The target is an ArnR1-like winged helix-turn-helix domain-containing protein from Nitrosocosmicus, represented by this sequence: MNRAFTNKNGNSAYLKVAITEPISIACMDGALFSDICICVQRTIPTAELIVRNYLFHLINGLLISYKGAMKLYFVTSRGLDALELIYYQRERRSTSYTDLVLKLE

The starting design is a 92-residue minibinder: MSDELKQEVKKLQDDILEIAAKVTKKNLLKHFESIHKQFPKLFKKFGPEIIKLKGLSEEEARYKFKKNRVKLYILLYKNLKKGGEIKFVPDF

Computed backbone of the complex, before any changes:
């Protein structure tokens, strides 16, 4: 569900794969926000505010779902598709994968 | 779980061990593409049994198969980085 301050006028979101990937992996079996921050930090140092902003965009893009009663974030089927795409593109490229971005419309 | 499904899971585990022994940076994508093509066949053959056994909707079963496939890629990638023994245990 989109927010009341719709991002329709804000256009595309560009999310770094280096941050999106550990978030998505952390959420495979459900994760608290604090668990996500820990997992991301182990991969790439990232401020809590940035992780929160990433989760907001990932939820809006339907790649992550939030189960409020459990306070858990889960990767969706579409989020798994995005992960597979990330891995496919990363291995095709001969350069650093840390420069890859995910475009959400 | 039927004996046929158990045998197929064992075969999949054995095939993955063989792939892990041969995976390199250069061939990881080829192995991933091969696995990606095999999972629709596995779902067609064993999806109905797993749906019945676990009381899942078709959507839930497709999600679980996809998640297992992604976990397999992550496992192969980690094996490439570290080496060592690899054990794939699908979760349905």
């Amino acid at each position: 569900m989109n927010r009341a301050f719709t991002n329709k006028n804000g256009n595309s979101a560009y999310l770094k794969v280096a941050i999106t990937e550990p978030i998505s992996i952390a959420c495979m079996d459900g994760a608290l926000f604090s668990d996500i921050c820990i997992c991301v930090q182990r991969t790439i140092p990232t401020a809590e505010l940035i992780v929160r902003n990433y989760l907001f965009h990932l939820i809006n893009g339907l790649l992550i779902s939030y189960k409020g009663a459990m306070k858990l974030y889960f990767v969706t089927s579409r989020g798994l598709d995005a992960l597979e795409l990330i891995y496919y593109q990363r291995e095709r490229r001969s350069t650093s994968y840390t420069d890859l971005v995910l475009k959400l419309e | 779980m039927s004996d046929e499904l158990k045998q197929e899971v064992k075969k999949l585990q054995d095939d993955i061990l063989e792939i892990a022994a041969k995976v390199t940076k250069k061939n990881l994508l080829k192995h991933f593409e091969s696995i990606h093509k095999q999972f629709p066949k596995l779902f067609k053959k064993f999806g109905p049994e797993i749906i019945k056994l676990k009381g899942l909707s078709e959507e839930e079963a497709r999600y679980k198969f996809k998640k297992n496939r992604v976990k397999l890629y992550i496992l192969l990638y980690k094996n490439l980085k570290k080496g060592g023994e690899i054990k794939f245990v699908p979760d349905f």

The site centres on the target helix spanning S77 to R92, together with I25, M28, D29, V75 and T76. Hydrophobic I25, M28, L80 and L83 lie among acidic residues and the rings of Y87 and Y88. All structures and binding outcomes here are computed, and none is measured. Each mutant is made from the working design, the best so far, and its replacements are carried forward only where stated.

The first binder mutant combines F to E at position 32 (helix 2), which touches target E84, with V to R at position 70 (helix 3), which sits against target M28, L80, L83 and E84. When these enter the starting design, predicted binding declines. The glutamate only grazes the target, while the arginine forms a salt bridge with target E84. That pairing probably cannot repay the loss of hydrophobic side chains.

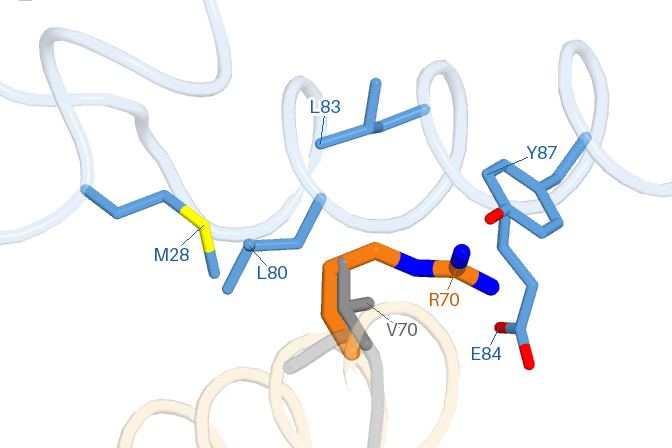
V to R at position 70 beside target M28, L80, L83, E84 and Y87, with the old side chain gray, the new one orange and target residues blue. In every panel, a dashed line is a polar contact in that particular model; the discussion ignores those that don't recur across predictions.

Next come H to G at position 36 (helix 2), which brushes target E84, and K to Y at position 71 (helix 3), which contacts target M28 and pairs with D29. The computed verdict is worse binding. Glycine makes no stable contact, and tyrosine trades the salt bridge for a hydrogen bond. Lost charge pairing or a helix loosened by glycine could be responsible.

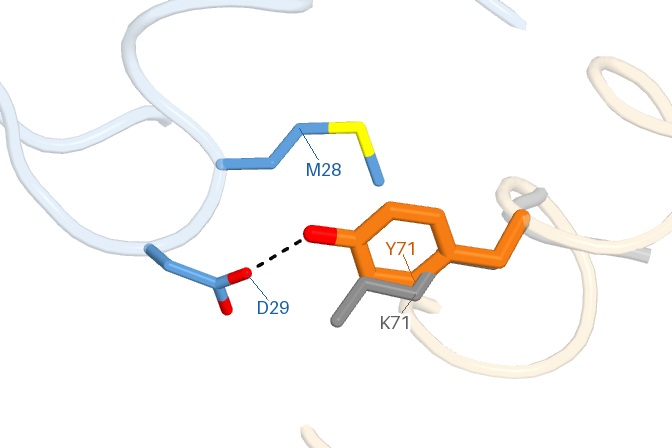
K to Y at position 71, with target M28 and D29.

D to E at position 3 (helix 1), off the interface, accompanies Y to I at position 73 (helix 3), which touches target Y87 and hydrogen-bonds to E91. The predicted affinity exceeds that of the working design, and both replacements are kept. Isoleucine meets target E84 and Y87, binder F32 gains target Y87 and Y88, and binder I74 gains target L83. A smaller side chain may let its neighbours settle closer, although neither replacement is tested alone.

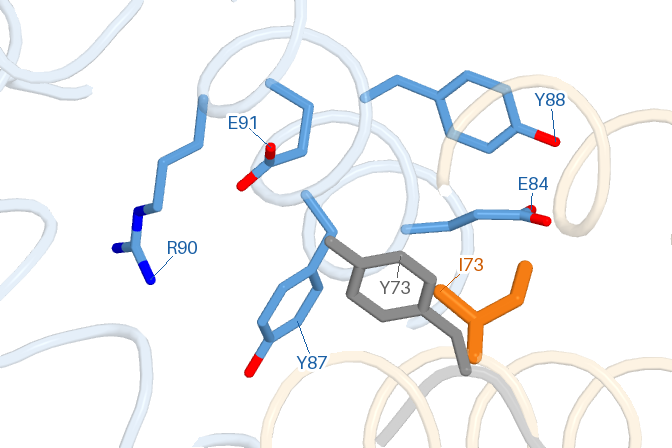
Y to I at position 73, with target E84, Y87 and E91.

F to A at position 32 removes the ring lying against target Y87 and Y88, while K to M at position 71 removes a partner of target D29. Once both are made, the binder is expected to grip more loosely. Alanine retains only target Y88, and methionine only target M28. Reduced aromatic packing and the missing salt bridge are both plausible causes.

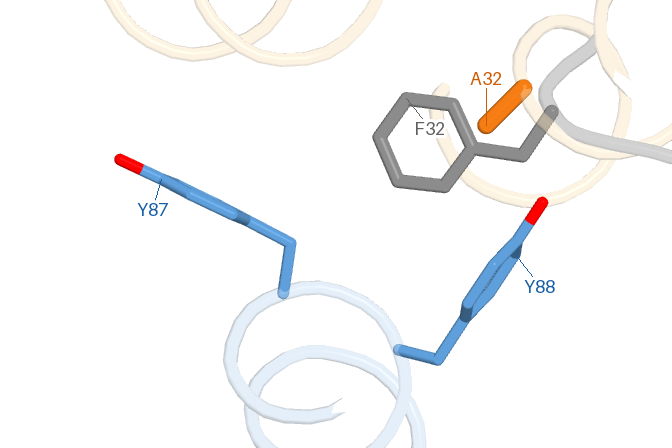
F to A at position 32, with target Y87 and Y88.

One helix 3 mutant carries V to K at position 70, I to Y at position 73, Y to T at position 77 and K to W at position 78. The old residues respectively touch the target's hydrophobic patch; E84 and Y87; Y87, R90 and E91; and, faintly, I25. The predicted result is far poorer binding. No reliable complex emerges, so blame cannot be assigned, though charge on the hydrophobic patch is a suspect.

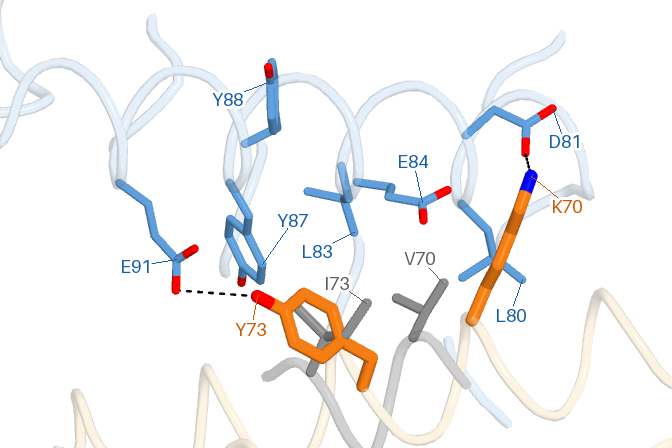
V to K at position 70 and I to Y at position 73, with target L80, L83, E84 and Y87.

Another combines L to R at position 29, K to L at position 66, R to N at position 69 and I to Y at position 74. On the target, the original leucine (helix 2) touches Y88, E91 and R92; from helix 3, the lysine pairs with D81, the arginine pairs with E84, and the isoleucine covers I25, M28, L83 and Y87. With these introduced, modelled binding declines sharply. The binder's placement is uncertain, perhaps reflecting lost salt bridges or crowding by tyrosine.

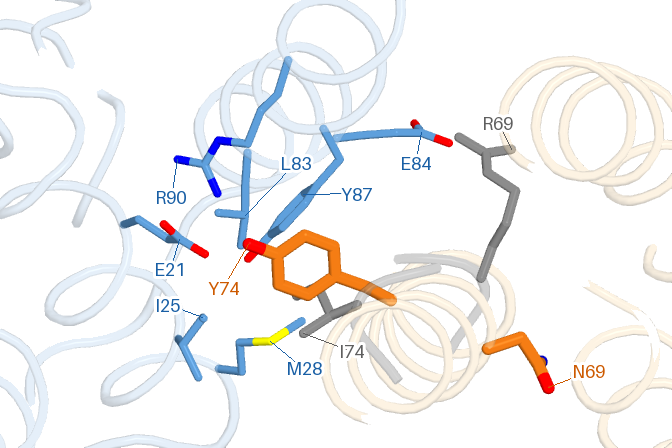
I to Y at position 74 and R to N at position 69, overlaid on the earlier pose near target I25, M28, L83, E84 and Y87.

K to R at position 66 alters a contact with target S77, L80 and D81, and Y to K at position 77 alters one with target Y87, R90 and E91. The computed verdict is weaker binding. Arginine keeps the salt bridge but loses the hydrogen bond to target S77. Lysine keeps target Y87 but puts positive charge near R90 without a compensating salt bridge. Either change could account for the decline.

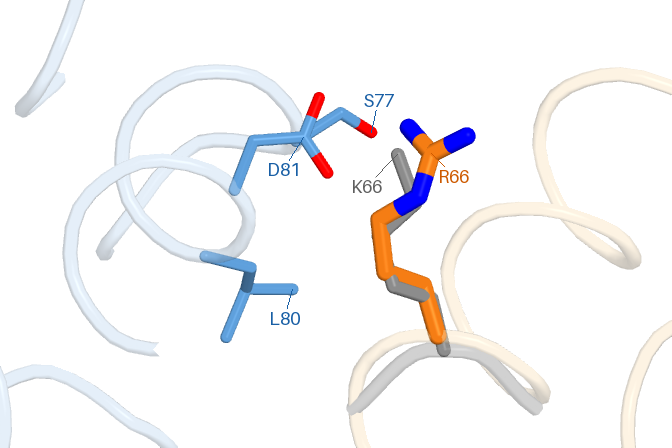
K to R at position 66, with target S77, L80 and D81.

L to D at position 28 (helix 2), which rests on target E91, is paired with K to I at position 66, the partner of target S77 and D81. Predicted affinity trails the working design's by a wide margin, and no dependable pose is found. Both replacements make the binding face more negative, which probably suits this acidic site poorly.

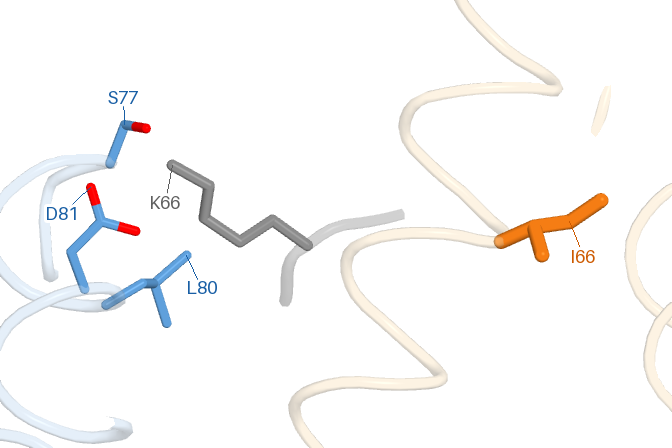
K to I at position 66, overlaid on the earlier pose near target S77, L80 and D81.

Y to W at position 77 enlarges a ring that lies against target Y87, R90 and E91 and hydrogen-bonds to R90. The binder is expected to hold about as tightly as before, and tyrosine stays. Tryptophan keeps the same neighbours and shifts the hydrogen bond to target E91, apparently an even exchange.

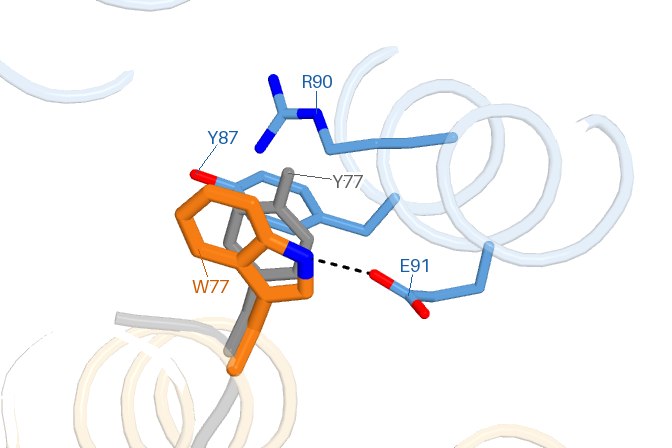
Y to W at position 77, with target Y87, R90 and E91.

K to R at position 66, opposite target D81, returns alongside V to Q at position 70, on the target's hydrophobic patch. The net prediction is much poorer binding, without a settled pose. The drop is larger than in the earlier mutant with this arginine, suggesting that polar glutamine fits the patch badly, though it is not tested alone.

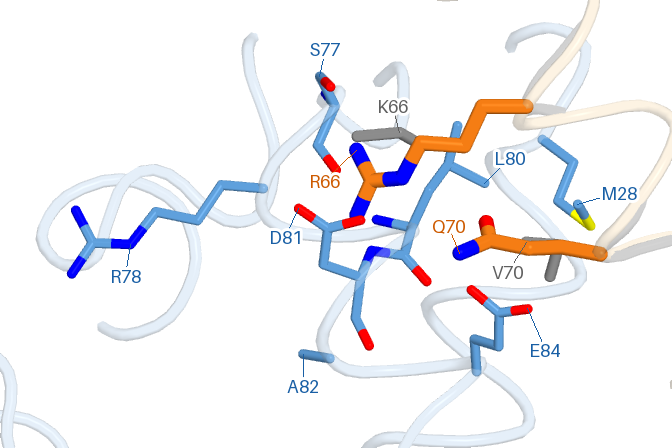
V to Q at position 70 and K to R at position 66, overlaid on the earlier pose near target M28, S77, L80, D81 and E84.

Y to R at position 77 exchanges the ring touching target Y87, R90 and E91 for a cation. When it is introduced, predicted binding holds steady, and tyrosine again stays. Arginine retains target Y87 and forms a salt bridge with E91, which may offset repulsion from target R90.

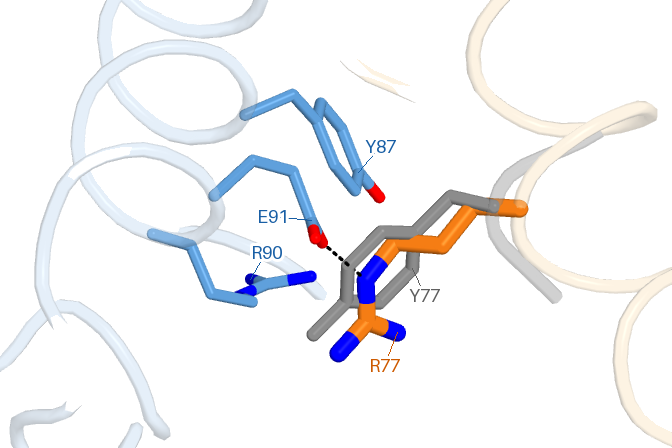
Y to R at position 77, with target Y87, R90 and E91.

V to E at position 70 changes only the residue nestled among target M28, L80, L83 and E84. The computed verdict is far worse binding. New contacts cannot be assigned, but a carboxylate here would probably have to shed water against nonpolar side chains while being repelled by target E84.

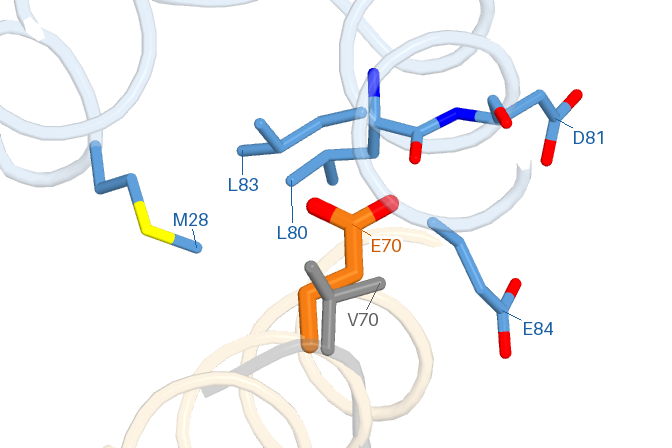
V to E at position 70, overlaid on the earlier pose near target M28, L80, L83 and E84.

L to K at position 29 and E to R at position 33, both near target Y88 and R92, join R to Y at position 69, paired with target E84, and I to L at position 74, on the hydrophobic patch. Predicted affinity falls far below the working design's. No trustworthy pose is available to separate a lost salt bridge from altered packing.

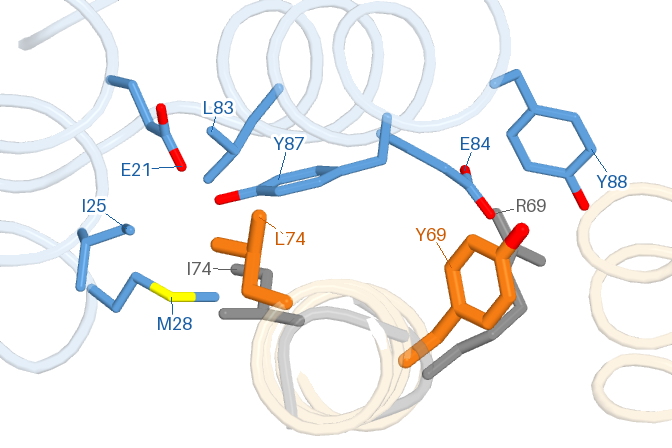
I to L at position 74 and R to Y at position 69, overlaid on the earlier pose near target I25, L83, E84 and Y87.

F to K at position 32 changes only the ring against target Y87 and Y88. Once it is made, the binder is expected to grip far more loosely. The pose shifts, and lysine pairs with target D81 and E84. These salt bridges apparently cannot substitute for aromatic packing.

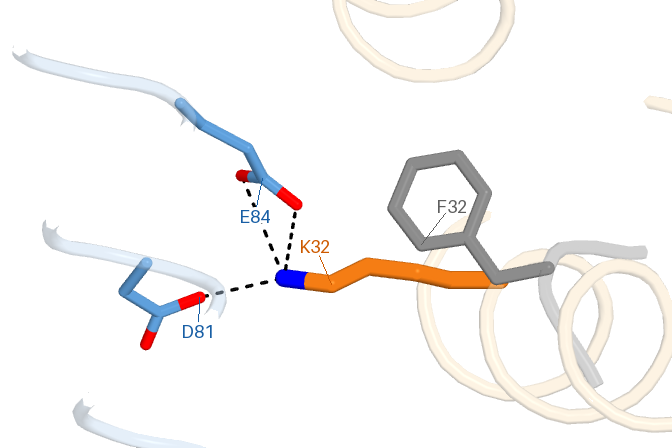
F to K at position 32, with the old binder overlaid on the new pose near target D81 and E84.

A to P at position 21 (helix 1) concerns a residue with no lasting target contact. The net prediction is improved binding, and proline is kept. It also stays off the target, so the contacts do not explain the gain.

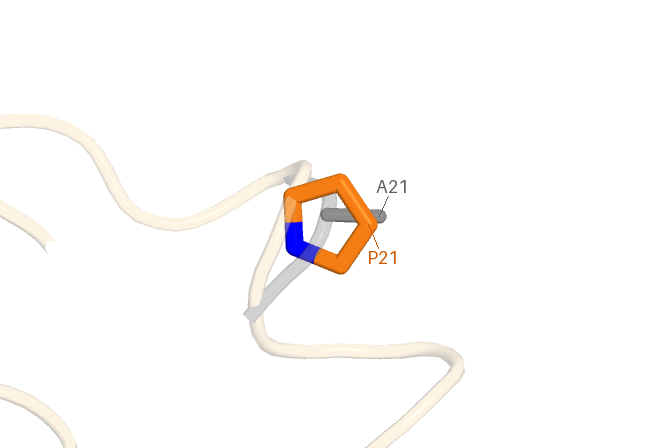
A to P at position 21, with no target residue nearby.

L to M at position 28, on target E91, and F to M at position 32, on target Y87 and Y88, accompany K to E at position 67 (helix 3) and K to R at position 71, both partners of target M28 and D29. With all four introduced, predicted binding declines. The methionines and arginine preserve their contacts, but glutamate loses target M28 and faces the like charge of D29, a plausible though unisolated cause.

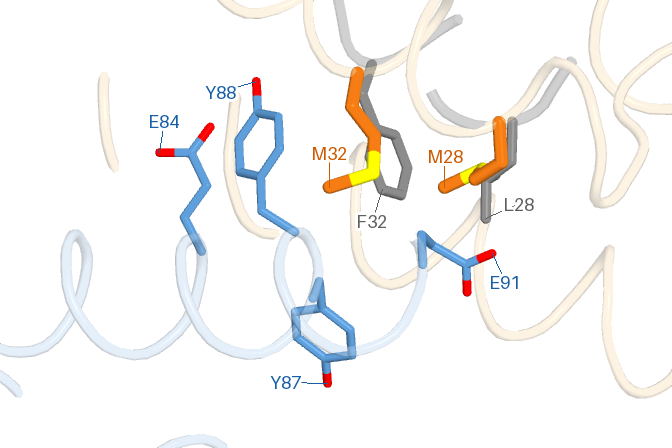
F to M at position 32 and L to M at position 28, with target Y87, Y88 and E91.

H to R at position 36, which hydrogen-bonds to target E84 and Y88, comes with three replacements off the interface: Q to K at position 7 and E to K at position 18 (helix 1), and P to D at position 40 (helix 2). The computed verdict is improved binding, and all four are kept. Arginine forms a salt bridge with target E84, while the others remain out of contact. That pair, added positive charge or a more regular helix 2 could each contribute.

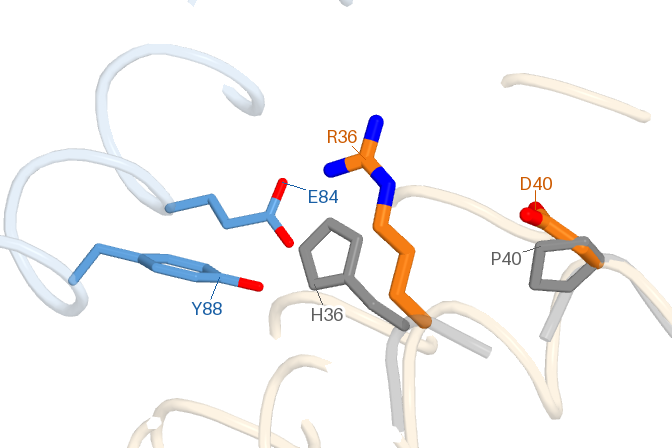
H to R at position 36 and P to D at position 40, with target E84 and Y88.

E to L at position 33, grazing target Y88, and R to F at position 36, paired with target E84, join Y to E at position 77, against target Y87, R90 and E91, and K to R at position 81 (helix 3), paired with target E91. Predicted affinity trails far behind the working design's. Leucine and phenylalanine merely brush the target. Glutamate pairs with target R90 but approaches acidic E21 and E91, and arginine lies near target R90. Lost salt bridges and like-charge repulsion probably add up.

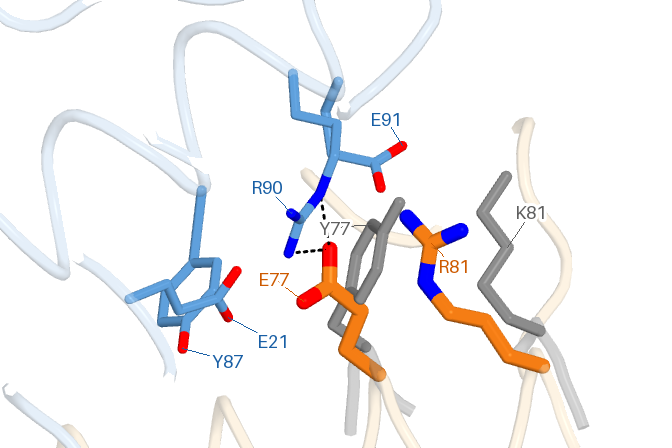
Y to E at position 77 and K to R at position 81, with target E21, Y87, R90 and E91.

The best design overall, predicted to bind far better than the start, carries E3, K7, K18, P21, R36, D40 and I73: MSEELKKEVKKLQDDILKIAPKVTKKNLLKHFESIRKQFDKLFKKFGPEIIKLKGLSEEEARYKFKKNRVKLIILLYKNLKKGGEIKFVPDF

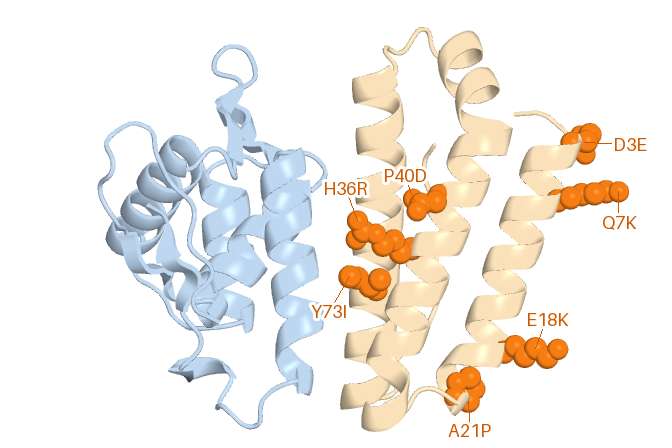
The final complex, with the target pale blue, the binder pale orange and side chains that differ from the start as orange spheres.

The predictions favor a hydrophobic centre bordered by positive charge. Binder V70 and I74 cover target I25, M28, L80 and L83, with compact I73 alongside and F32 against target Y87 and Y88. Around them, binder K66 pairs with target D81, K67 and K71 with D29, R36 and R69 with E84, and K81 with E91. Position 77 accepts tyrosine, tryptophan or arginine about equally. Single replacements argue most clearly against glutamate at position 70 and lysine at position 32. Combined mutants further suggest avoiding other polar side chains there, removing the border's salt bridges, or placing acids opposite target D29 and E91.